The surface this nanobody covers is formed almost entirely by β-strands, and it mixes small hydrophobic patches with polar and charged side chains. It belongs to a long-chain-fatty-acid–CoA ligase from Mycobacteriaceae, of which the sequence here may be a single domain.

Target: MARHYLYTDRRLVSVRPEVAWTVLTDHDRMAEWMPARKVVLEVPGGPDRHGVGAIRAIHSFGTIIRERITTFDAPTTLRYELVSGLPFRDYAGQITVEPQAGGSRISTEISFRTIVPGTQLLVAIAIRVTSARAARAANRRAC

Starting nanobody: DVQLQASGGGSVQAGGSLRLSCVASQNIDRFIFMGWYRQVPGSQRERVALINSGGGSDAGSVEGRFTISRDNAKNSIYLQMNNLKPEDSAVYYCRADTKDTYWGQGTQVTVSS

Predicted complex (target, then binder):
Amino acid sequence: MARHYLYTDRRLVSVRPEVAWTVLTDHDRMAEWMPARKVVLEVPGGPDRHGVGAIRAIHSFGTIIRERITTFDAPTTLRYELVSGLPFRDYAGQITVEPQAGGSRISTEISFRTIVPGTQLLVAIAIRVTSARAARAANRRAC
Amino acid sequence: DVQLQASGGGSVQAGGSLRLSCVASQNIDRFIFMGWYRQVPGSQRERVALINSGGGSDAGSVEGRFTISRDNAKNSIYLQMNNLKPEDSAVYYCRADTKDTYWGQGTQVTVSS
């Protein structure tokens, strides 16, 4: 029986929302902080190249994870869904960037159903690792 | 096209409880996320609780004092708020997400010391 999981992460960064947004949504440069061999924008979005309709291929260990961008409300909200590469159904993620005193708050939510029991741990680890790395990359743009 | 109507706010003493309700104008199983956010004057809205279509939920930011739930038959989500503290005083908003974001009107929660 497929179970529904919801994992969340919240990070504070010291840069303005527009700067954090650029780090999070520049899919062409995502491999600079993402723990992946490379990231390829296989289908550009429109009207923004990184926006709605874009498909990013994340070349990870043992798989290529493809995600489609479904919402691109700059500089605030990015939503994406899994196309292929992981054993999940109804996989959707959302990243929100909000102003906060001293910088920005980055919130990430991932909702999905498992096909293979136990694989949810991959997402539990991945949300923490990728969010921490994105936050560090954003903070490096401060100075 | 999607309307969310929040209710259940009010004034309580510290330590008290309130239950917020949010009724959607459409079947709530179409939304990937629904949730509750709160805002104090001069601050940005912050997420309080989130629930997905399968009942997976998160309300960790409030130390386990709040529980979110859904009732598909009533097109509603709820926020049970226990052991309320003065710092919980805020306007509480219901939100629903598909590829678009929909917000309800706020409901005021005021917690007295």

Residues are numbered sequentially along each chain, without an antibody numbering scheme. All structures and binding outcomes here are computational estimates, and none has been measured.

At the start, the binder's Phe33 (CDR1) and Leu50 (CDR2) both rest against the target's Leu6 and Glu109. That glutamate also forms a salt bridge with Arg47 of the binder's framework, while CDR3 gathers around the target's Arg79. Each step makes one substitution in the incumbent, the best design so far, and is judged against it.

## Step 1: Asn52→Asp

Asn52→Asp, in CDR2, is predicted to diminish binding sharply. The asparagine hydrogen-bonds to the target's Ser111 and to the backbone of its Tyr5, whereas the aspartate variant cannot be placed on the target with confidence. Aspartate has nearly the same shape but is charged and lacks the amide's hydrogen-bond donor, so the site probably depends on a neutral amide.

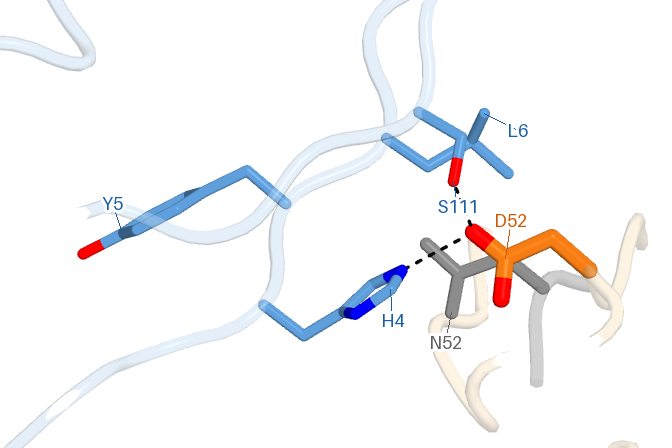
Asn52→Asp beside the target's His4, Tyr5, Leu6 and Ser111, with the old side chain gray, the new one orange and target residues blue. Each close-up shows one of several predicted models, with close polar atoms joined by dashes; some don't hold up in repeat predictions, and the text doesn't count them.

## Step 2: Ile32→Thr

With Ile32→Thr in CDR1, predicted binding is much stronger. Isoleucine packs against the target's Ala92, and threonine only grazes Ala92 and Ser111. The gains appear elsewhere: the binder's Phe33 now reaches the target's Ile110, and its Asp97 packs against and hydrogen-bonds to the target's Gln94. A smaller, more polar residue may let these neighbours settle closer. The Thr32 design becomes the incumbent.

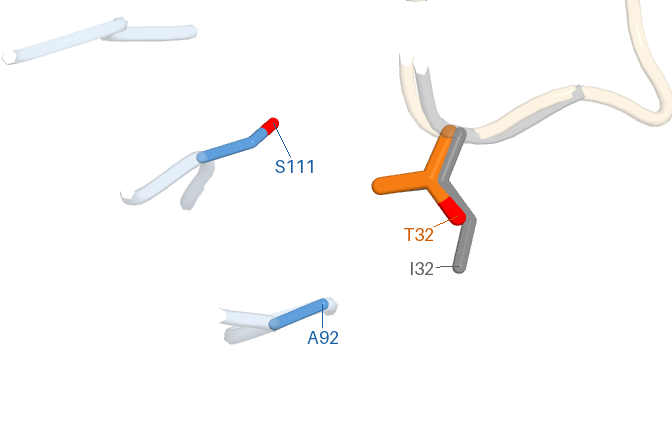
Ile32→Thr with the target's Ala92 and Ser111.

## Step 3: Thr98→Asn

The CDR3 substitution Thr98→Asn is expected to enhance affinity. Both residues hydrogen-bond to the target's Arg79 through their backbone, so the contacts do not explain the gain. Asparagine is at home in turns and might suit the shape of this loop better. It is carried forward.

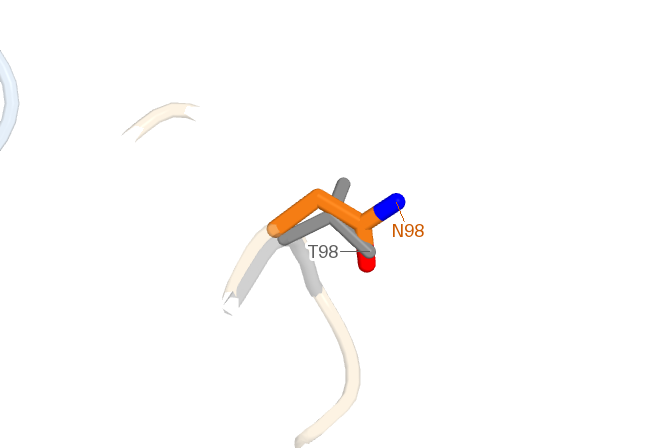
Thr98→Asn, with no target residue near enough to be drawn.

## Step 4: Gly56→Ala

Gly56→Ala, in CDR2, is predicted to boost binding. Glycine only brushes the target's His4 and Leu6, while alanine packs against its Tyr5. The added methyl group plausibly supplies some nonpolar contact and may also restrain a flexible, glycine-rich loop. Ala56 joins Thr32 and Asn98 in the incumbent.

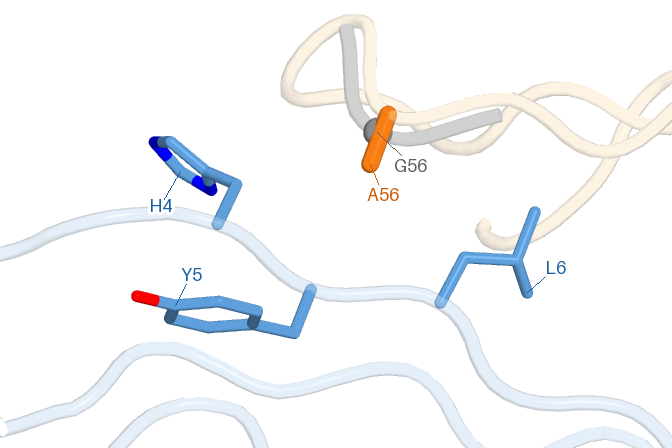
Gly56→Ala alongside the target's His4, Tyr5 and Leu6.

## Step 5: Asp100→Ser

Asp100→Ser, in CDR3, leaves predicted binding about the same. Either side chain makes only glancing contact with the target's Arg79. An acid near an arginine looks useful, but this one forms no salt bridge, and removing its charge appears to cost little. The incumbent keeps Asp100.

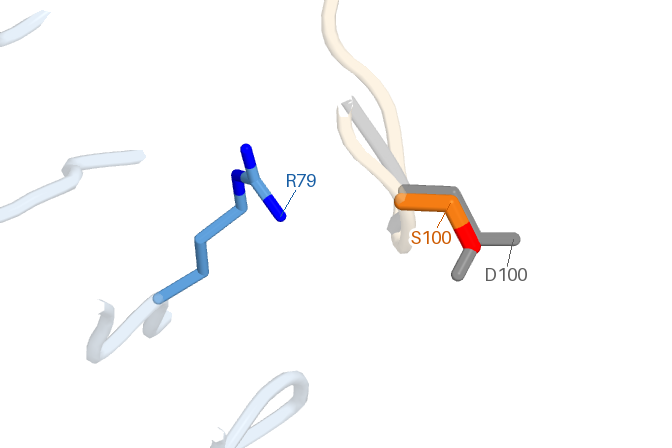
Asp100→Ser near the target's Arg79.

## Step 6: Arg95→Leu

Arg95→Leu, at the base of CDR3, is expected to reduce affinity greatly. The binder's arginine lies close to the target's Arg79, so removing it might seem to relieve a repulsion. Yet the leucine variant has no reliable predicted binding mode. Arginine may have a role that its target contacts do not reveal, and it stays.

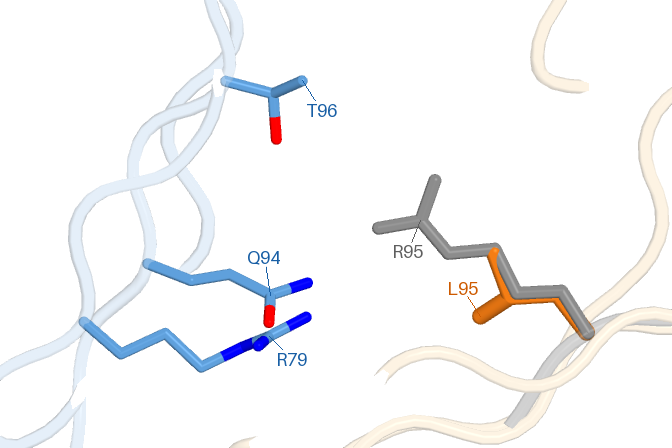
Arg95→Leu laid onto the earlier design's pose, with the target's Arg79, Gln94 and Thr96.

## Step 7: Leu50→Gln

Predicted binding is weaker with Leu50→Gln in CDR2. Glutamine lies against the same target residues as leucine, Leu6 and Glu109. The likely difference is the quality of that contact, since a polar amide is a poorer partner for the target's leucine and is costly to shield from water. Leu50 is retained.

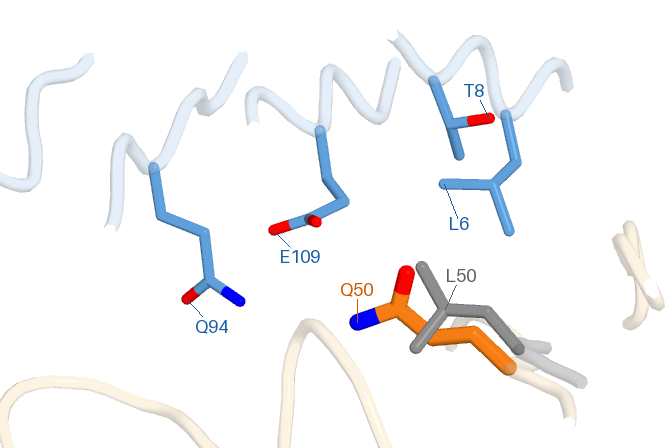
Leu50→Gln among the target's Leu6, Thr8, Gln94 and Glu109.

## Step 8: Arg95→Glu

Reversing a charge with Arg95→Glu is predicted to diminish binding severely. Glutamate hardly reaches the target's Arg79 and forms no salt bridge with it. The binder's Asp97 gains packing against Arg79, but its Phe33 loses the target's Ile110, its Arg47 no longer packs on the target's Thr8, and its Asp58 loses a hydrogen bond to that threonine.

With leucine also faring badly, the inference is that Arg95 helps organise the binding face, perhaps by supporting CDR3. It remains in the incumbent.

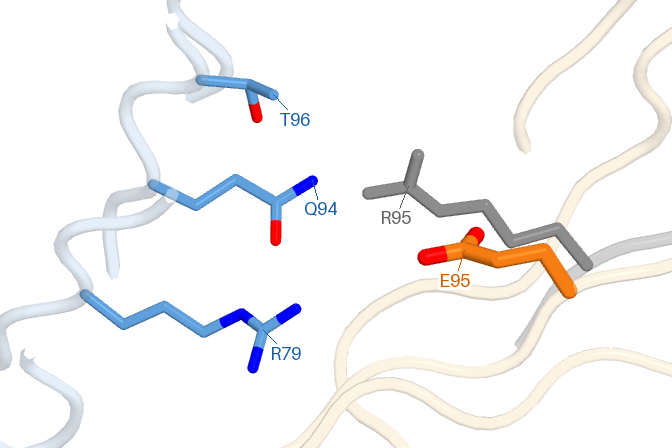
Arg95→Glu with the target's Arg79, Gln94 and Thr96.

## Step 9: Ser57→Leu

For Ser57→Leu, in CDR2, predicted binding is far weaker. Serine makes only slight contact with the target's Leu6, and the variant yields no trustworthy complex. Position 57 lies between the binder's Ala56 and Asp58, which both contact the same target strand, so a bulky side chain may crowd that strand or distort the loop. Ser57 stays.

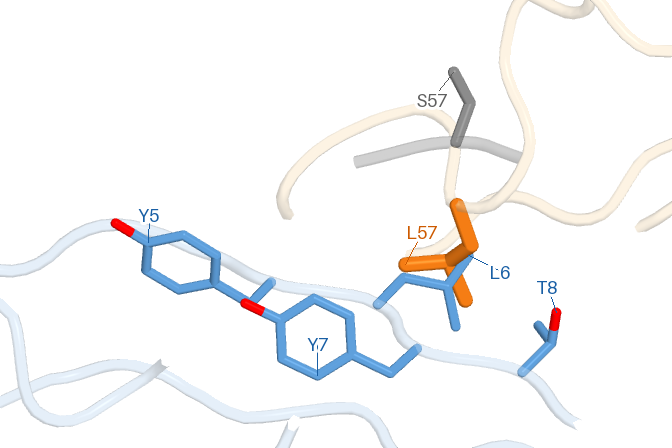
Ser57→Leu laid onto the earlier design's pose, beside the target's Tyr5, Leu6, Tyr7 and Thr8.

## Step 10: Asp100→Asn

Asp100→Asn is expected to make little difference to affinity. The amide, like the acid, only skims the target's Arg79. Exchanging these two residues was very costly in the prediction at position 52, but here there is no hydrogen bond to the target to disturb. The incumbent is unchanged.

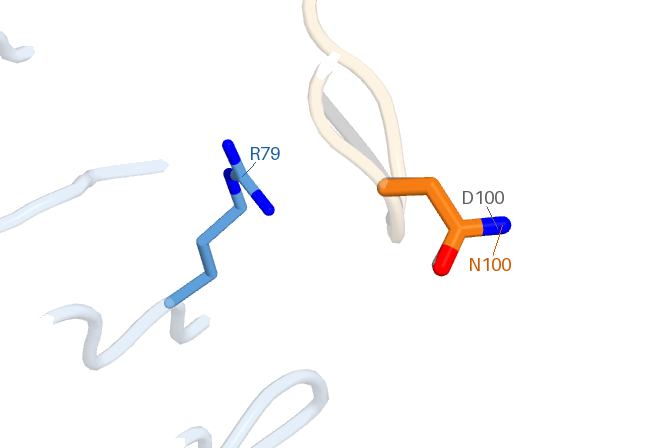
Asp100→Asn next to the target's Arg79.

## Step 11: Phe33→Tyr

Phe33→Tyr, in CDR1, is expected to reduce affinity substantially. Phenylalanine packs against the target's Leu6, Gln94, Glu109, Ile110 and Ser111. Tyrosine loses Ile110 but adds hydrogen bonds to the target backbone at Ala92, Glu109 and Ser111, while the binder's Asp97 loses its hydrogen bond to Gln94.

New hydrogen bonds need not repay the cost of burying a hydroxyl, and making room for this one probably disturbs a close fit. Phe33 is kept.

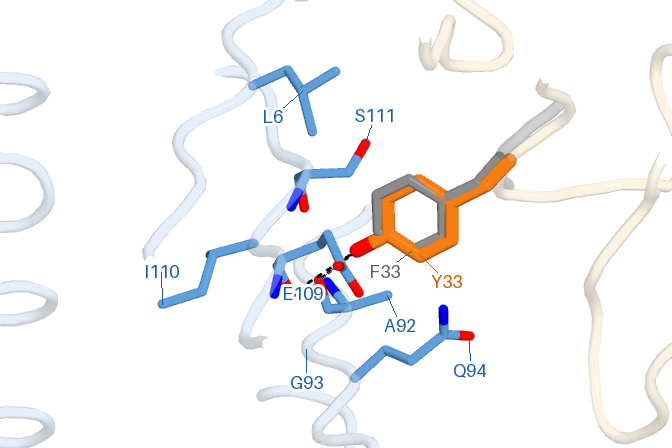
Phe33→Tyr among the target's Leu6, Ala92, Gly93, Gln94, Glu109, Ile110 and Ser111.

## Step 12: Asn98→Asp

Predicted binding is essentially unchanged by Asn98→Asp in CDR3. The backbone hydrogen bond to the target's Arg79 persists, and the new charge finds no partner on the target. Asparagine and aspartate favor similar backbone conformations, which fits the idea that loop shape matters here more than charge. The incumbent keeps Asn98.

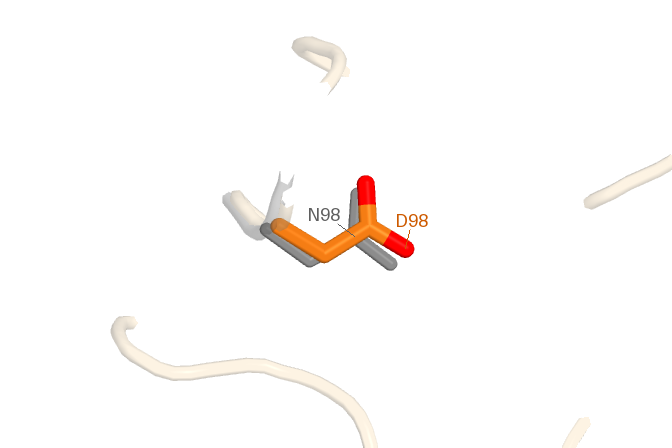
Asn98→Asp, with no target residue close enough to show.

## Step 13: Ile51→Met

Ile51→Met, in CDR2, is predicted to diminish binding. Both residues have only marginal contact with the target's Leu6, and the losses occur farther away. The binder's Arg45 gives up its backbone hydrogen bond to the target's Arg105, Arg47 its packing on Thr8, and Asp97 its hydrogen bond to Gln94. Isoleucine here usually faces the nanobody's core, so methionine may shift the binding face from beneath. Ile51 is retained.

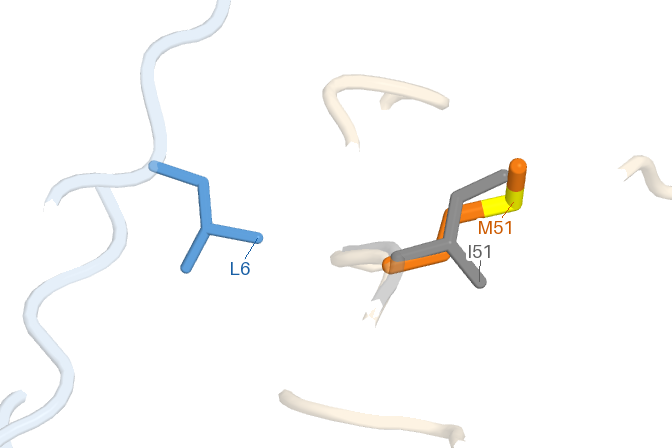
Ile51→Met with the target's Leu6.

## Step 14: Asp100→Glu

Asp100→Glu has no appreciable effect on predicted binding. Glutamate carries the same charge on a longer side chain, yet it still only brushes the target's Arg79. The extra reach produces no salt bridge, and the incumbent stands.

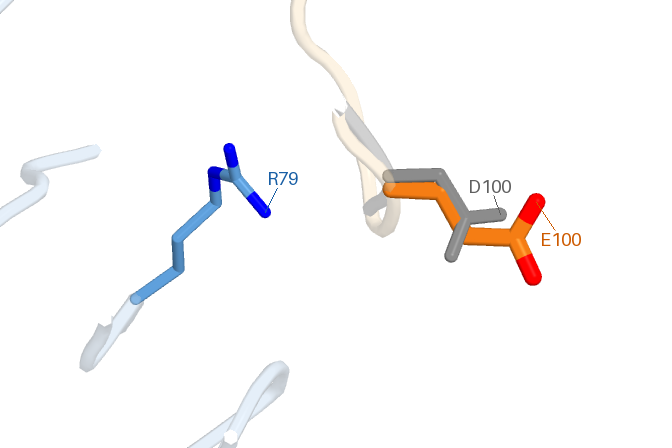
Asp100→Glu beside the target's Arg79.

## Step 15: Leu50→Tyr

With Leu50→Tyr, predicted binding is much weaker. Leucine packs on the target's Leu6 and Glu109, but the variant docks in a different pose, with tyrosine against the target's Val43. The ring is probably too large for the original site. Together with the glutamine result, this suggests that position 50 needs both nonpolar character and moderate size, and leucine stays.

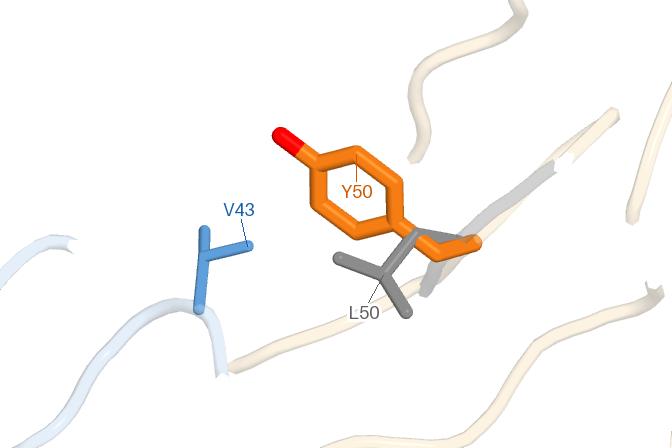
Leu50→Tyr with the old binder laid onto the new pose, near the target's Val43.

## Step 16: Asp100→Leu

Affinity is expected to stay about level with Asp100→Leu. Leucine, like aspartate, scarcely meets the target's Arg79. Acidic, polar and now hydrophobic residues all behave alike here, as one would expect of a position facing mostly solvent. Asp100 remains.

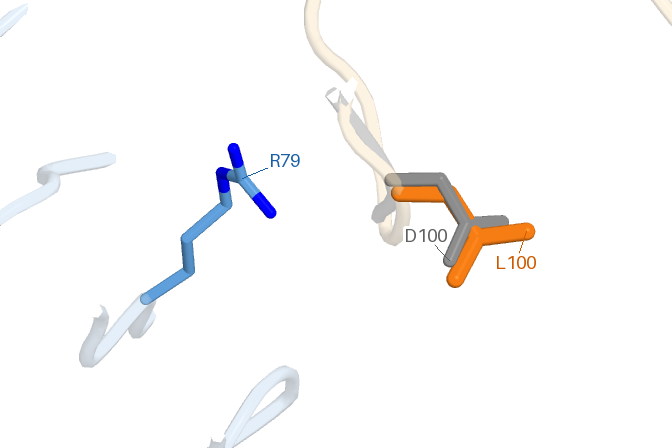
Asp100→Leu close to the target's Arg79.

## Step 17: Asn52→Tyr

Asn52→Tyr is predicted to diminish binding drastically. Asparagine links the target's Tyr5 backbone and Ser111 through hydrogen bonds, and no dependable pose emerges with tyrosine in its place. A large ring is unlikely to reproduce that short bridge. Since aspartate also fares badly, both size and hydrogen-bonding pattern appear to matter, and Asn52 is kept.

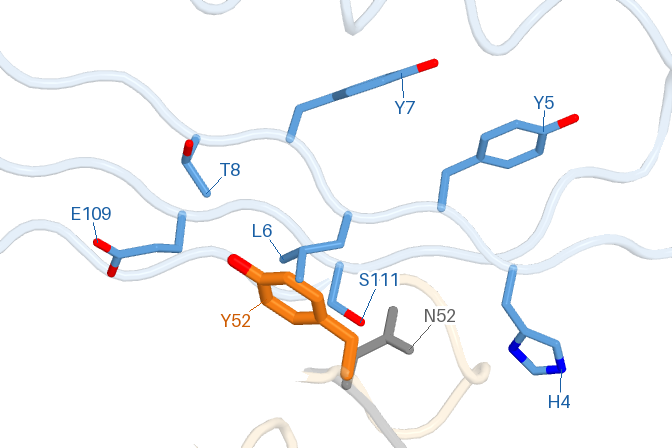
Asn52→Tyr laid onto the earlier design's pose, with the target's His4, Tyr5, Leu6, Tyr7, Thr8, Glu109 and Ser111.

## What this target wants

The best design overall carries Ile32→Thr, Thr98→Asn and Gly56→Ala. Its predicted binding is much stronger than that of the starting nanobody, and its interface is modelled with confidence.

Final nanobody: DVQLQASGGGSVQAGGSLRLSCVASQNIDRFTFMGWYRQVPGSQRERVALINSGGASDAGSVEGRFTISRDNAKNSIYLQMNNLKPEDSAVYYCRADNKDTYWGQGTQVTVSS

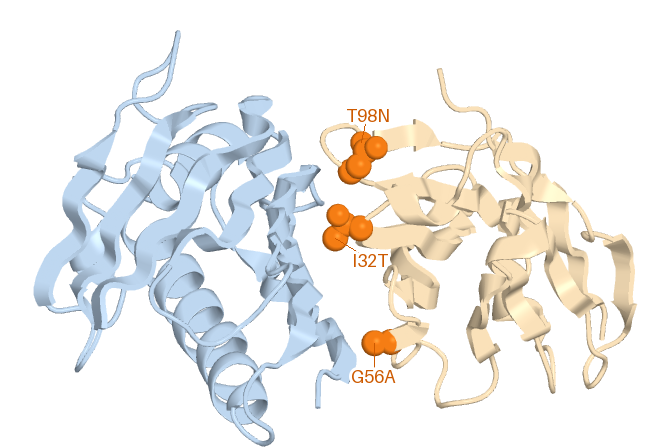
The whole final complex, with the target pale blue, the binder pale orange and the side chains that differ from the start as orange spheres.

The predictions favor a closely fitted nonpolar centre, with the binder's Phe33 and Leu50 over the target's Leu6 and Glu109. Beside it they favor a neutral amide at binder position 52, bridging the target's Tyr5 and Ser111. Small residues suit the surrounding binder positions: threonine at 32, alanine at 56 and serine at 57. Ile51 and Arg95 seem to support this arrangement indirectly.

Polar contacts complete the modelled interface. The binder's Asp97 pairs with the target's Arg79 and hydrogen-bonds to its Gln94, Arg47 pairs with Glu109, and Asp58 hydrogen-bonds to Thr8, although none of these binder residues was varied. The target's Arg79 also bonds to the binder's Thr101 and to the backbone of Asn98 and Lys99. Asparagine or aspartate serves at position 98, and position 100 tolerates every residue tried.

The predictions argue against added bulk at binder positions 33, 50, 52 and 57, against extra polarity at 33 or 50, and against an acid at 52. They also discourage replacing Arg95 merely because it lies near another positive charge.